The starting design is an antibody Fv directed against a YCII-related domain-containing protein. No laboratory measurement is involved: the structures are computed, and each effect is judged from the predicted interface.

Target: MKYFAALAPMKDAQKSKEYRQQHLDFLKEQREAGHVFMYGRFADGAGGLVIYRGESLEAVEALVRQDPYVTSGARHYEVHEWDMQTDYTIQA

Starting design: VH: QVQLVQSGAEVKKPGASVKVSCKASGYTFTNYVINWVRQAPGQGLEWMGWIAIGSGDSDYAQKVQGRVTMTADTSTSTAYMDLRSLRSDDTAVYYCARGPSKTSEESTEVWGQGTTVTVSS VL: DIVMTQTPLSLSVTPGQPASISCKSSQSLVTFGGINFLYWYLQKPGQPPQLLIYEASNRASGVPDRFSGSGSGTDFTLKISRVEAEDVGIYYCMQLLSDTDTFGQGTKVEIK

In silico complex, binder last:
């Protein structure tokens, strides 16, 4: 099981408002399916970050392409495999 | 052509409410955000809030939070701004706008003609 | 809220001369995606505002090329290379980065 950082910088501010609820609904669905580990908005408004769990970059990119923020053109996205490190205990 | 047409001028007393309408035509109403902006006499533009027509999601300016409700009727393609507990400093021209966006085949910025609301005793 | 500060608040220009308006934001309006969420509007007397410049430097459809926008981050400028009588009005900058949009105070441009 690998971790992937999906960065979603702002692209279209009006579409970001229009699709905000649908995006949140999508993330909820993905969290319930075990595909999203962590998620949030940057406090400065620059966009969002979602940490996915998956077997490959291709599999995670397929999920990201289904995000209403991506399909609507509200956000750019880029996905990177993340060799995640922390000194804290993370519950599995 | 894309058009936003607002309701007529209103004269109100302090403490009353006003509901301004904004009828959209020439585009798919549910696909866009409607913003509300006001301008007091001799003053600058003040953003009041927006409503995402398709989802009903919204945000309001802090100065009017608790006194304003933005709604829409998709069957008539009409957005509404309801401002309650009116004060004399709510005297302004109220605009609806389909917000600024990239100039592409799918989006063009459009403003309504404005609705004058006068609050006086 | 992101505070938008315009200077000057009033500008009196001889016809055919250039004009320049500054807009400063209380936080950066450029994202790591490279877009500045800064917009310029003109409100002519008795009219609703009209979009001139979107995303700091792009002219809206139908806007003459004598209007140009520049800047990034927190410092932005609108320039009119040759002011004409039809350019009279109040110019506003606006940000769309936050969920709560904000305008600058406005700059009144008039012909002397």
């Amino acid at each position: 099981m690998k971790y992937f950082a999906a960065l979603a910088p702002m692209k279209d501010a009006q579409k970001s408002k229009e699709y905000r609820q649908q995006h949140l609904d999508f993330l909820k669905e993905q969290r319930e399916a075990g595909h999203v580990f962590m998620y949030g908005r940057f406090a400065d408004g620059a966009g969002g970050l979602v940490i996915y769990r998956g077997e490959s970059l291709e599999a995670v990119e397929a999920l990201v392409r289904q995000d209403p923020y991506v399909t609507s053109g509200a956000r750019h996205y880029e996905v990177h495999e993340w060799d995640m490190q922390t000194d804290y205990t993370i519950q599995a | 052509q894309v058009q936003l047409v607002q309701s007529g001028a209103e004269v109100k007393k302090p403490g009353a409410s006003v509901k301004v309408s904004c009828k959209a035509s020439g585009y798919t109403f549910t696909n866009y955000v409607i913003n509300w902006v006001r301008q007091a006499p001799g003053q600058g533009l003040e953003w009041m809030g927006w409503i995402a027509i398709g989802s009903g999601d919204s945000d309001y300016a802090q100065k009017v939070q608790g006194r304003v409700t933005m709604t829409a009727d998709t069957s008539t393609s009409t957005a509404y701004m309801d401002l309650r507990s009116l004060r004399s400093d709510d005297t302004a021209v109220y605009y609806c706008a389909r917000g600024p966006s990239k100039t592409s085949e799918e989006s063009t910025e459009v403003w309504g003609q404005g609705t004058t609301v006068t609050v006086s005793s | 809220d992101i505070v938008m500060t315009q200077t000057p608040l009033s500008l009196s220009v001889t016809p055919g001369q250039p004009a320049s308006i500054s807009c400063k934001s209380s936080q950066s309006l450029v994202t790591f995606g490279g877009i500045n969420f800064l917009y310029w509007y003109l409100q002519k007397p008795g009219q609703p505002p009209q979009l001139l410049i979107y995303e700091a430097s792009n002219r809206a459809s139908g806007v003459p090329d004598r209007f140009s926008g520049s800047g990034s981050g927190t410092d932005f400028t609108l320039k009119i290379s040759r002011v004409e009588a039809e350019d009279v009005g109040i110019y506003y900058c606006m940000q769309l980065l936050s969920d709560t949009d904000t305008f600058g105070q406005g700059t009144k441009v008039e012909i002397k």

Numbering is sequential along each chain rather than by an antibody scheme. Binder residues carry the prefix HC (heavy chain) or LC (light chain), and unprefixed residues belong to the target.

The heavy chain sits against a helical stretch of the target that includes Lys17, Glu18 and Arg20. Acidic residues from both chains form salt bridges with Lys15, Lys17, Arg20 and Arg41. The light chain also covers a less polar patch, where LC Phe32 rests against Leu7, Pro9, Phe42 and Ala46. Each mutant is built on, and compared with, the best design so far, called the working design.

## Mutant 1

HC P100T replaces a CDR-H3 proline that only grazes Gln14. The substitution is predicted to leave the binder about as potent at binding as the working design, and it is not kept. Threonine grazes Gln14 too, suggesting that this side chain contributes little. The backbone hydrogen bonds from HC Val33 and HC Gly54 to Glu18 disappear at no evident cost.

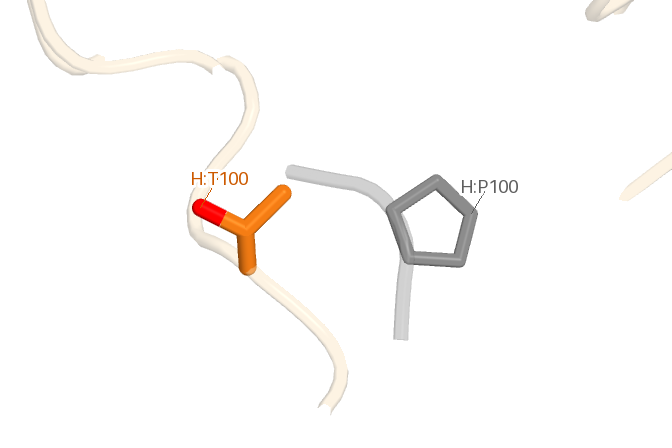
HC P100T is shown with the old binder laid onto the new pose, the old side chain gray and the new one orange; target residues, blue in close-ups, are too distant to be drawn here. The close-ups each come from a single predicted structure, whose polar contacts are dashed; some don't hold up in repeat predictions, and the text doesn't count them.

## Mutant 2

HC Y32H, LC F37W and LC D101Y are combined. HC Tyr32 brushes Glu18, LC Phe37 lies against Met10, Lys11 and Ala13, and LC Asp101 pairs with Lys17. With these substitutions, the predicted hold on the target loosens sharply, and the mutant is dropped. The binder cannot be placed reliably, so its new contacts are unknown. A lost salt bridge or crowding by tryptophan could be responsible.

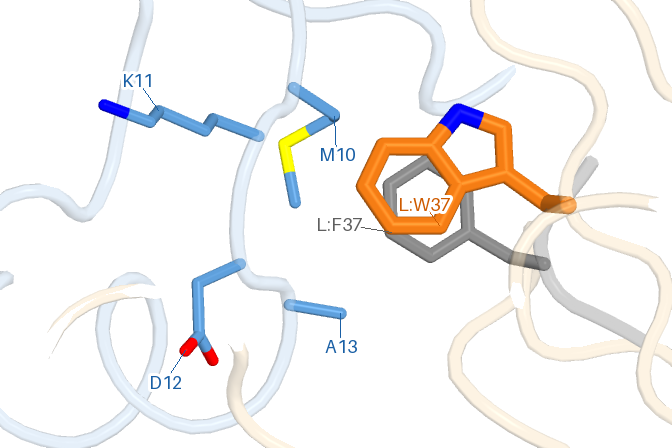
LC F37W is shown with target Met10, Lys11, Asp12 and Ala13.

## Mutant 3

HC N31R, HC D59E and LC L97M alter residues that respectively skim Glu18, form a salt bridge with Arg20 and lean on Gly45. Predicted affinity registers as essentially flat, so the working design stands. Glutamate keeps the salt bridge, methionine extends to Ala46, and arginine only skims Glu18 and Tyr19. The two conservative exchanges probably preserve the chemistry that matters.

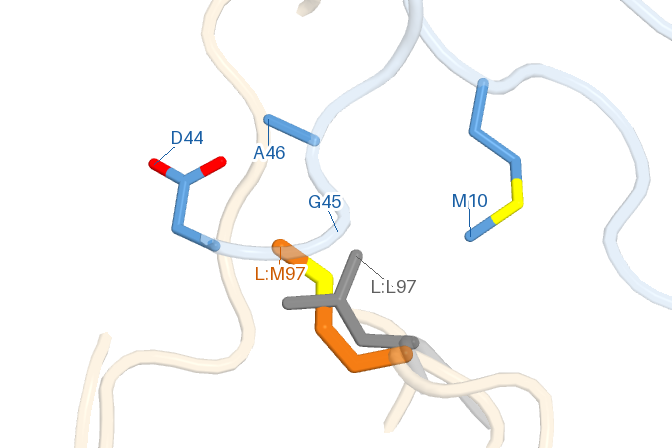
LC L97M is shown with target Met10, Asp44, Gly45 and Ala46.

## Mutant 4

This mutant carries HC D57Q, HC P100N and LC F37M. The aspartate pairs with Arg20, the proline grazes Gln14, and the phenylalanine covers Met10, Lys11 and Ala13. For predicted binding, the set is very harmful, and it is discarded. No dependable pose emerges to explain why. As in mutant 2, LC Phe37 and a salt-bridging aspartate are removed together, so either loss may matter.

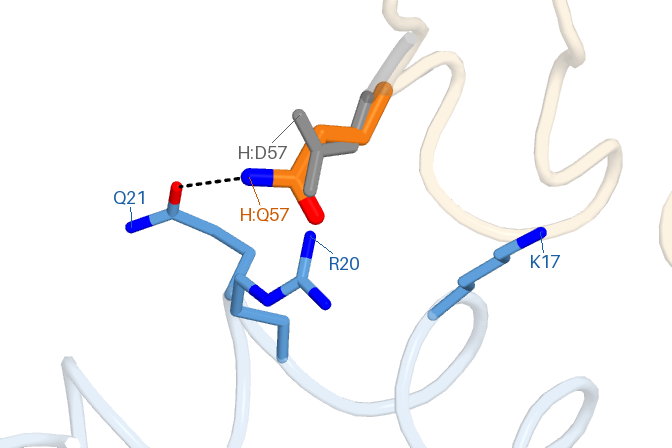
HC D57Q is shown with target Lys17, Arg20 and Gln21.

## Mutant 5

HC W50Y changes a CDR-H2 tryptophan that lies against Lys17 and Arg20. The substitution is predicted to make the binder more potent at binding, and it enters the working design.

Tyrosine still packs against Lys17 and now hydrogen-bonds to Arg20. Nearby, HC Asn31 gains a hydrogen bond to Tyr19, while Gln14 gains one from HC Asn35 and packing from HC Val33. HC Asp57 and HC Asp59 lose their salt bridges to Arg20. The smaller ring may let the heavy chain settle differently along the helix, so the benefit need not come from the hydroxyl itself.

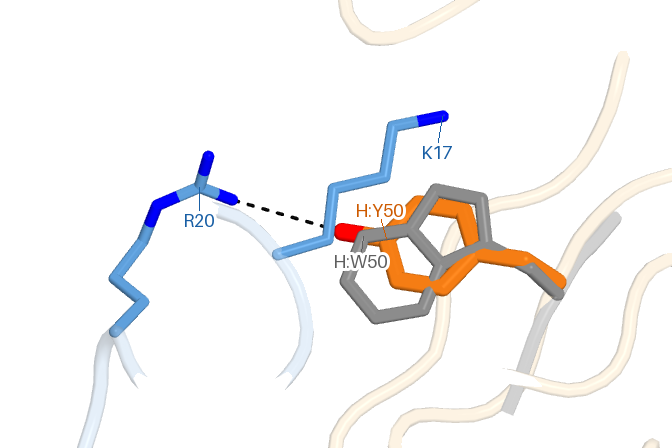
HC W50Y is shown with target Lys17 and Arg20.

## Mutant 6

HC G99T, LC F32Y and LC D99L are made together. HC Gly99 scarcely reaches Gln14, LC Phe32 occupies the nonpolar patch, and LC Asp99 bridges Arg20 and Arg41 while making a backbone hydrogen bond with Lys17. The modelled hold loosens greatly, and none of the three is kept.

Threonine hydrogen-bonds to Gln14, but tyrosine retains packing only with Pro9. Leucine lies against Ala13, Ser16 and Lys17 and cannot pair with either arginine. Lost charge pairing and reduced packing are both plausible causes.

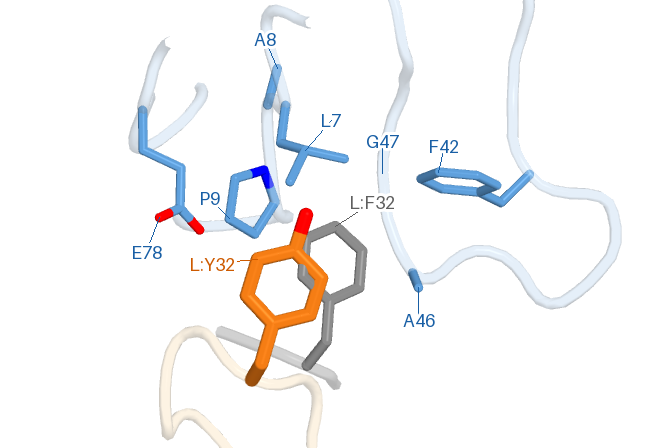
LC F32Y is shown with target residues including Leu7, Pro9, Phe42 and Ala46.

## Mutant 7

LC F32Y, at the nonpolar patch, is now joined by HC T30G and HC G54K. HC Thr30 brushes Glu18, and HC Gly54 bonds to it through the backbone. Computed affinity registers a fall, and the working design stays.

Glycine and lysine preserve those contacts, and this time tyrosine keeps the phenylalanine's packing partners. HC Lys102 loses a backbone hydrogen bond with Lys15, while the heavy-chain salt bridges to Arg20 return. The contacts do not clearly explain the decline, although placing a hydroxyl in nonpolar surroundings may carry a cost.

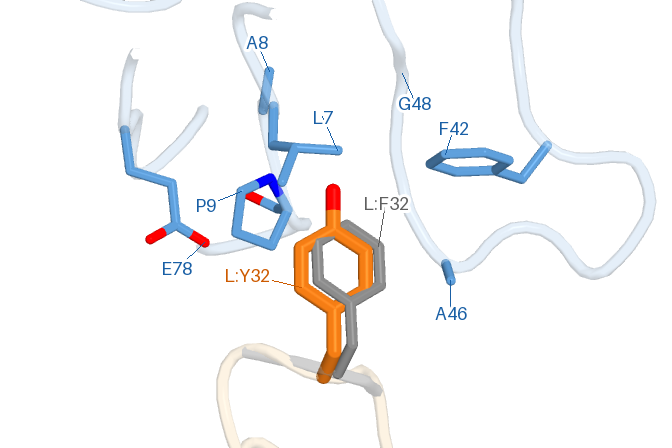
LC F32Y is shown with target residues including Leu7, Pro9, Phe42 and Gly48.

## Mutant 8

The substitutions are HC G54S, HC K102L, LC G33Y and LC I35E. HC Gly54 has its backbone bond to Glu18, and HC Lys102 hydrogen-bonds with Lys11, Asp12 and Lys15. LC Gly33 hardly meets Pro9, and LC Ile35 rests on Lys11. For predicted binding, the combination is beneficial, and all four are carried forward.

Serine adds hydrogen bonds to Glu18 and Gln22. Tyrosine packs against Pro9 and His76 and bonds to Glu78, while glutamate both packs against and bonds to His76. Leucine only grazes Asp12, but HC Asp57 and HC Asp59 regain Arg20. Growing side chains from two glycines probably helps by widening the interface, though no single substitution can be credited.

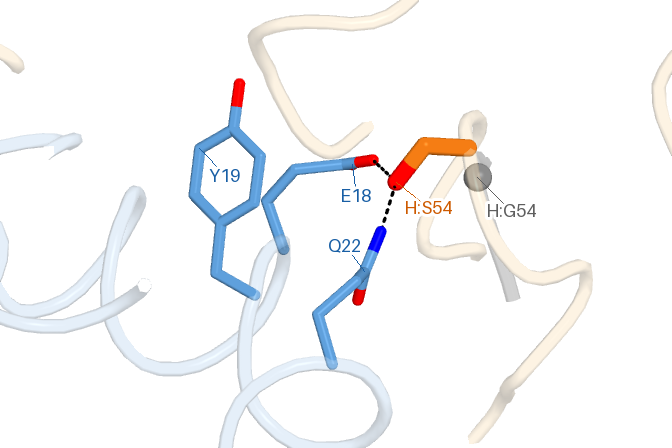
HC G54S is shown with target Glu18, Tyr19 and Gln22.

## Mutant 9

HC T30Q, HC V33Y and LC Q27L are combined. HC Thr30 skims Glu18 and Tyr19, HC Val33 sits against Gln14, Lys17 and Glu18, and LC Gln27 hydrogen-bonds to the Asp44 backbone. The set is expected to leave the binder far less potent at binding, and it is rejected.

The new glutamine stays peripheral, and leucine finds no stable partner. Tyrosine keeps the backbone bond to Glu18 but no longer packs against it, and neighbouring hydrogen bonds to Tyr19 and Gln14 vanish. The ring may be too bulky here, and losing the Asp44 bond may add to the cost.

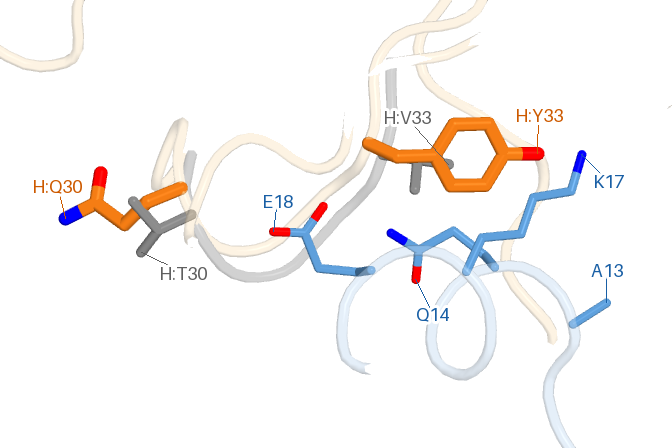
HC V33Y and HC T30Q are shown with target Ala13, Gln14, Lys17 and Glu18.

## Mutant 10

HC Y50W restores the original tryptophan in place of a tyrosine that, at this stage, packs against Lys17 without bonding to Arg20. The predicted hold is essentially unchanged, so tyrosine stays. Tryptophan contacts both Lys17 and Arg20, and HC Ser58 gains a backbone bond with Arg20 as LC Asp99 loses one with Lys17. The earlier advantage of tyrosine thus seems to depend on the surrounding sequence.

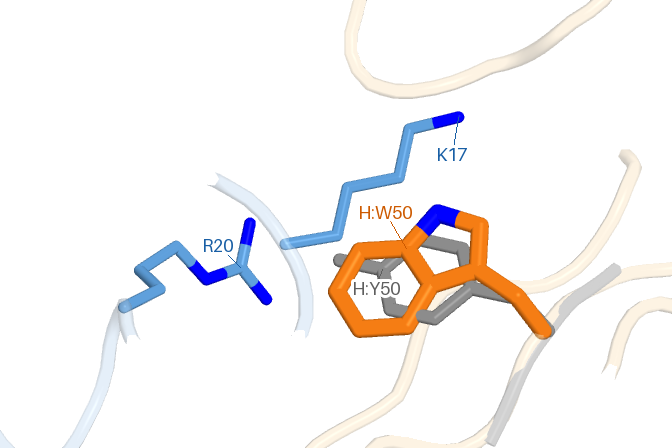
HC Y50W is shown with target Lys17 and Arg20.

## Mutant 11

HC T30K, HC Y50E and LC E35Y replace, respectively, a threonine near Glu18 and Tyr19, the ring against Lys17, and the glutamate bonded to His76. Predicted affinity registers a steep drop, and the mutant is set aside.

HC Glu50 forms a salt bridge with Lys17, LC Tyr35 packs against His76 without the hydrogen bond, and HC Lys30 merely brushes Glu18. The new charge pair apparently cannot make up for the missing ring, the missing His76 bond, or both.

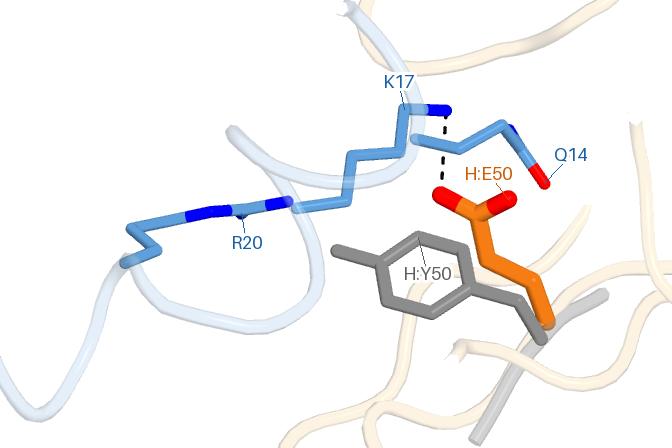
HC Y50E is shown with target Gln14, Lys17 and Arg20.

## Mutant 12

This mutant carries HC T30G, HC N31F, LC Q27Y and LC T31Y. HC Asn31 hydrogen-bonds to Tyr19, and LC Gln27 to the Asp44 backbone. HC Thr30 lightly touches Glu18 and Tyr19, as LC Thr31 does Met10 and Ala46. For modelled binding, the changes are strongly harmful, and they are not retained.

The tyrosines pack against Asp44 and Ala46, phenylalanine makes a backbone bond with Lys15, and glycine remains marginal. Both original hydrogen bonds are gone, suggesting that aromatic bulk is a poor replacement for these polar contacts.

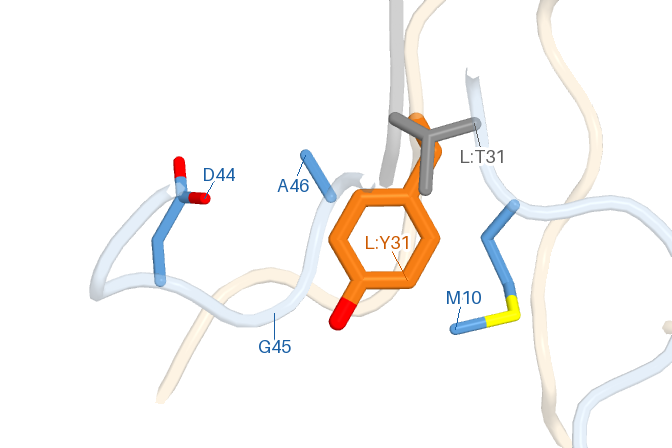
LC T31Y is shown with target Met10, Asp44, Gly45 and Ala46.

## Mutant 13

HC G99P, HC P100I and LC L96V alter residues that all graze Gln14, with HC Pro100 also near Asp12 and LC Leu96 near Ala13. Together they are predicted to make the binder more potent at binding, and they join the working design.

Proline packs against Gln14 and valine against Ala13, while isoleucine makes little contact. HC Asn31 and HC Val33 gain backbone hydrogen bonds with Gln14, and HC Tyr32 shifts onto it from Lys15, although the bond to Tyr19 is lost. A closer fit around Ala13 and Gln14 is the likely reason, with the individual contributions unresolved.

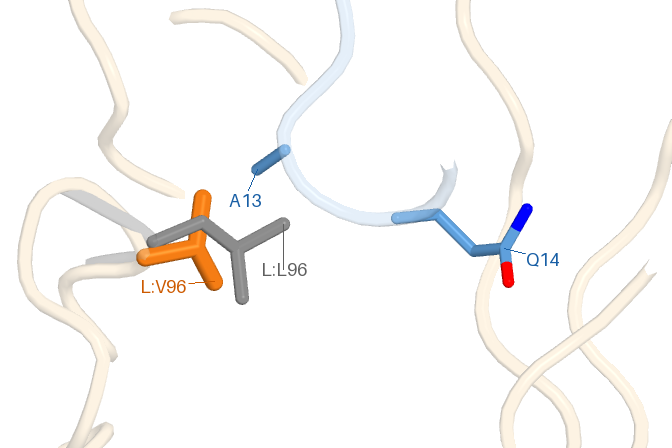
LC L96V is shown with target Ala13 and Gln14.

## Mutant 14

HC A52F changes a CDR-H2 alanine that sits against Glu18. With this substitution, the computed hold loosens drastically, and alanine is retained. The ring lies against Lys17 and Arg20 instead, and hydrogen bonds are lost from HC Val33 to Gln14, HC Tyr50 to Arg20 and HC Ser54 to Gln22. The site probably has too little room for a ring, which displaces its neighbours from the helix.

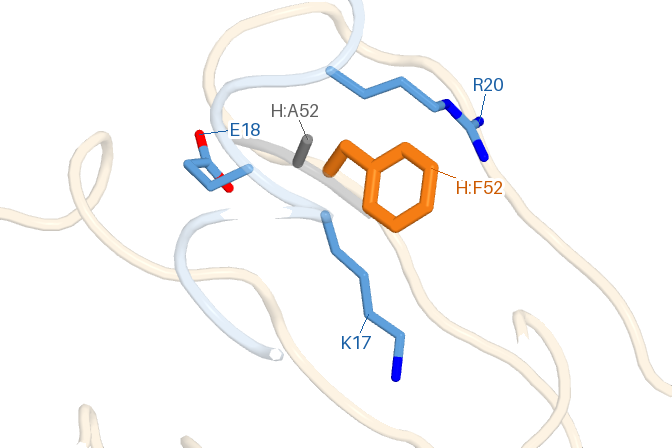
HC A52F is shown with target Lys17, Glu18 and Arg20.

## Mutant 15

The substitutions are HC Y32M, HC Y50N, HC S55N and LC F32W. HC Tyr32 rests on Gln14, HC Tyr50 packs against Lys17 and bonds to Arg20, HC Ser55 meets Gln21, and LC Phe32 covers the nonpolar patch. For predicted binding, the set is harmful, and it is not adopted.

Tryptophan keeps the same partners, but HC Met32 and HC Asn55 make only glancing contact. HC Asn50 retains Lys17 without the Arg20 bond, and CDR-H1 loses backbone bonds with Gln14 and Glu18. Poorer heavy-chain contact may explain the decline, though a cost from tryptophan cannot be excluded.

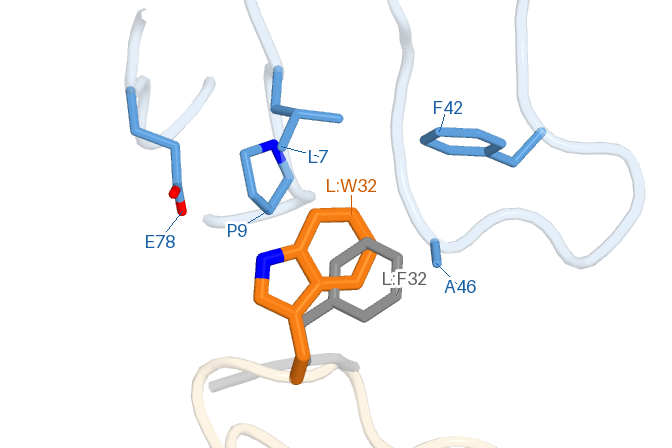
LC F32W is shown with target Leu7, Pro9, Phe42, Ala46 and Glu78.

## The final design

Mutant 13 is the best overall, with predicted binding far better than that of the starting design and a confidently modelled interface. It carries HC W50Y, HC G54S, HC G99P, HC P100I, HC K102L, LC G33Y, LC I35E and LC L96V.

Final design: VH: QVQLVQSGAEVKKPGASVKVSCKASGYTFTNYVINWVRQAPGQGLEWMGYIAISSGDSDYAQKVQGRVTMTADTSTSTAYMDLRSLRSDDTAVYYCARPISLTSEESTEVWGQGTTVTVSS VL: DIVMTQTPLSLSVTPGQPASISCKSSQSLVTFYGENFLYWYLQKPGQPPQLLIYEASNRASGVPDRFSGSGSGTDFTLKISRVEAEDVGIYYCMQVLSDTDTFGQGTKVEIK

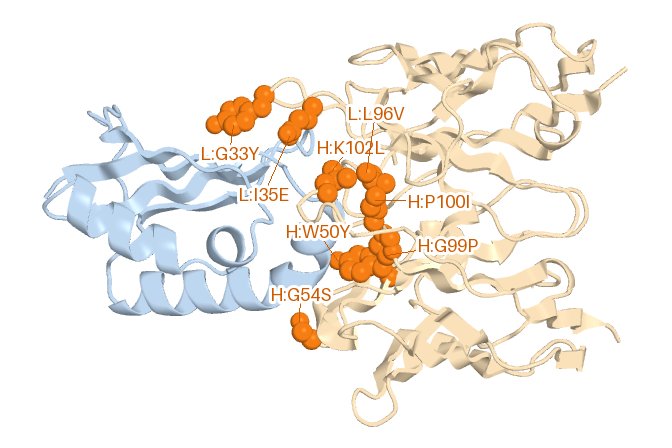
The whole final complex is shown with the target pale blue, the binder pale orange and the side chains that differ from the start as orange spheres.

## What the target wants from a binder

Along the target's helix, the predictions favor an aromatic residue at HC 50, either tyrosine or tryptophan, with compact neighbours: HC Val33 and HC Ala52 against Glu18, and HC Ser54 bonding to Glu18 and Gln22. The favored designs also keep acids opposite the basic residues, with HC Asp57 and HC Asp59 at Arg20, LC Asp99 at Arg20 and Arg41, and LC Asp101 at Lys17.

On the less polar surface, they retain LC Phe32 and LC Phe37. Gains accompany a reach toward His76 and Glu78 by LC Tyr33 and LC Glu35, and close nonpolar packing at Ala13 and Gln14 by LC Val96 and HC Pro99.

The clearest thing to avoid is a bulky ring at HC 52. On evidence from combined substitutions only, the predictions also disfavor removing the salt-bridging acids, enlarging HC Val33, losing the ring at HC 50, replacing either light-chain phenylalanine even with another aromatic, and trading the hydrogen bond of LC Gln27 for hydrophobic bulk.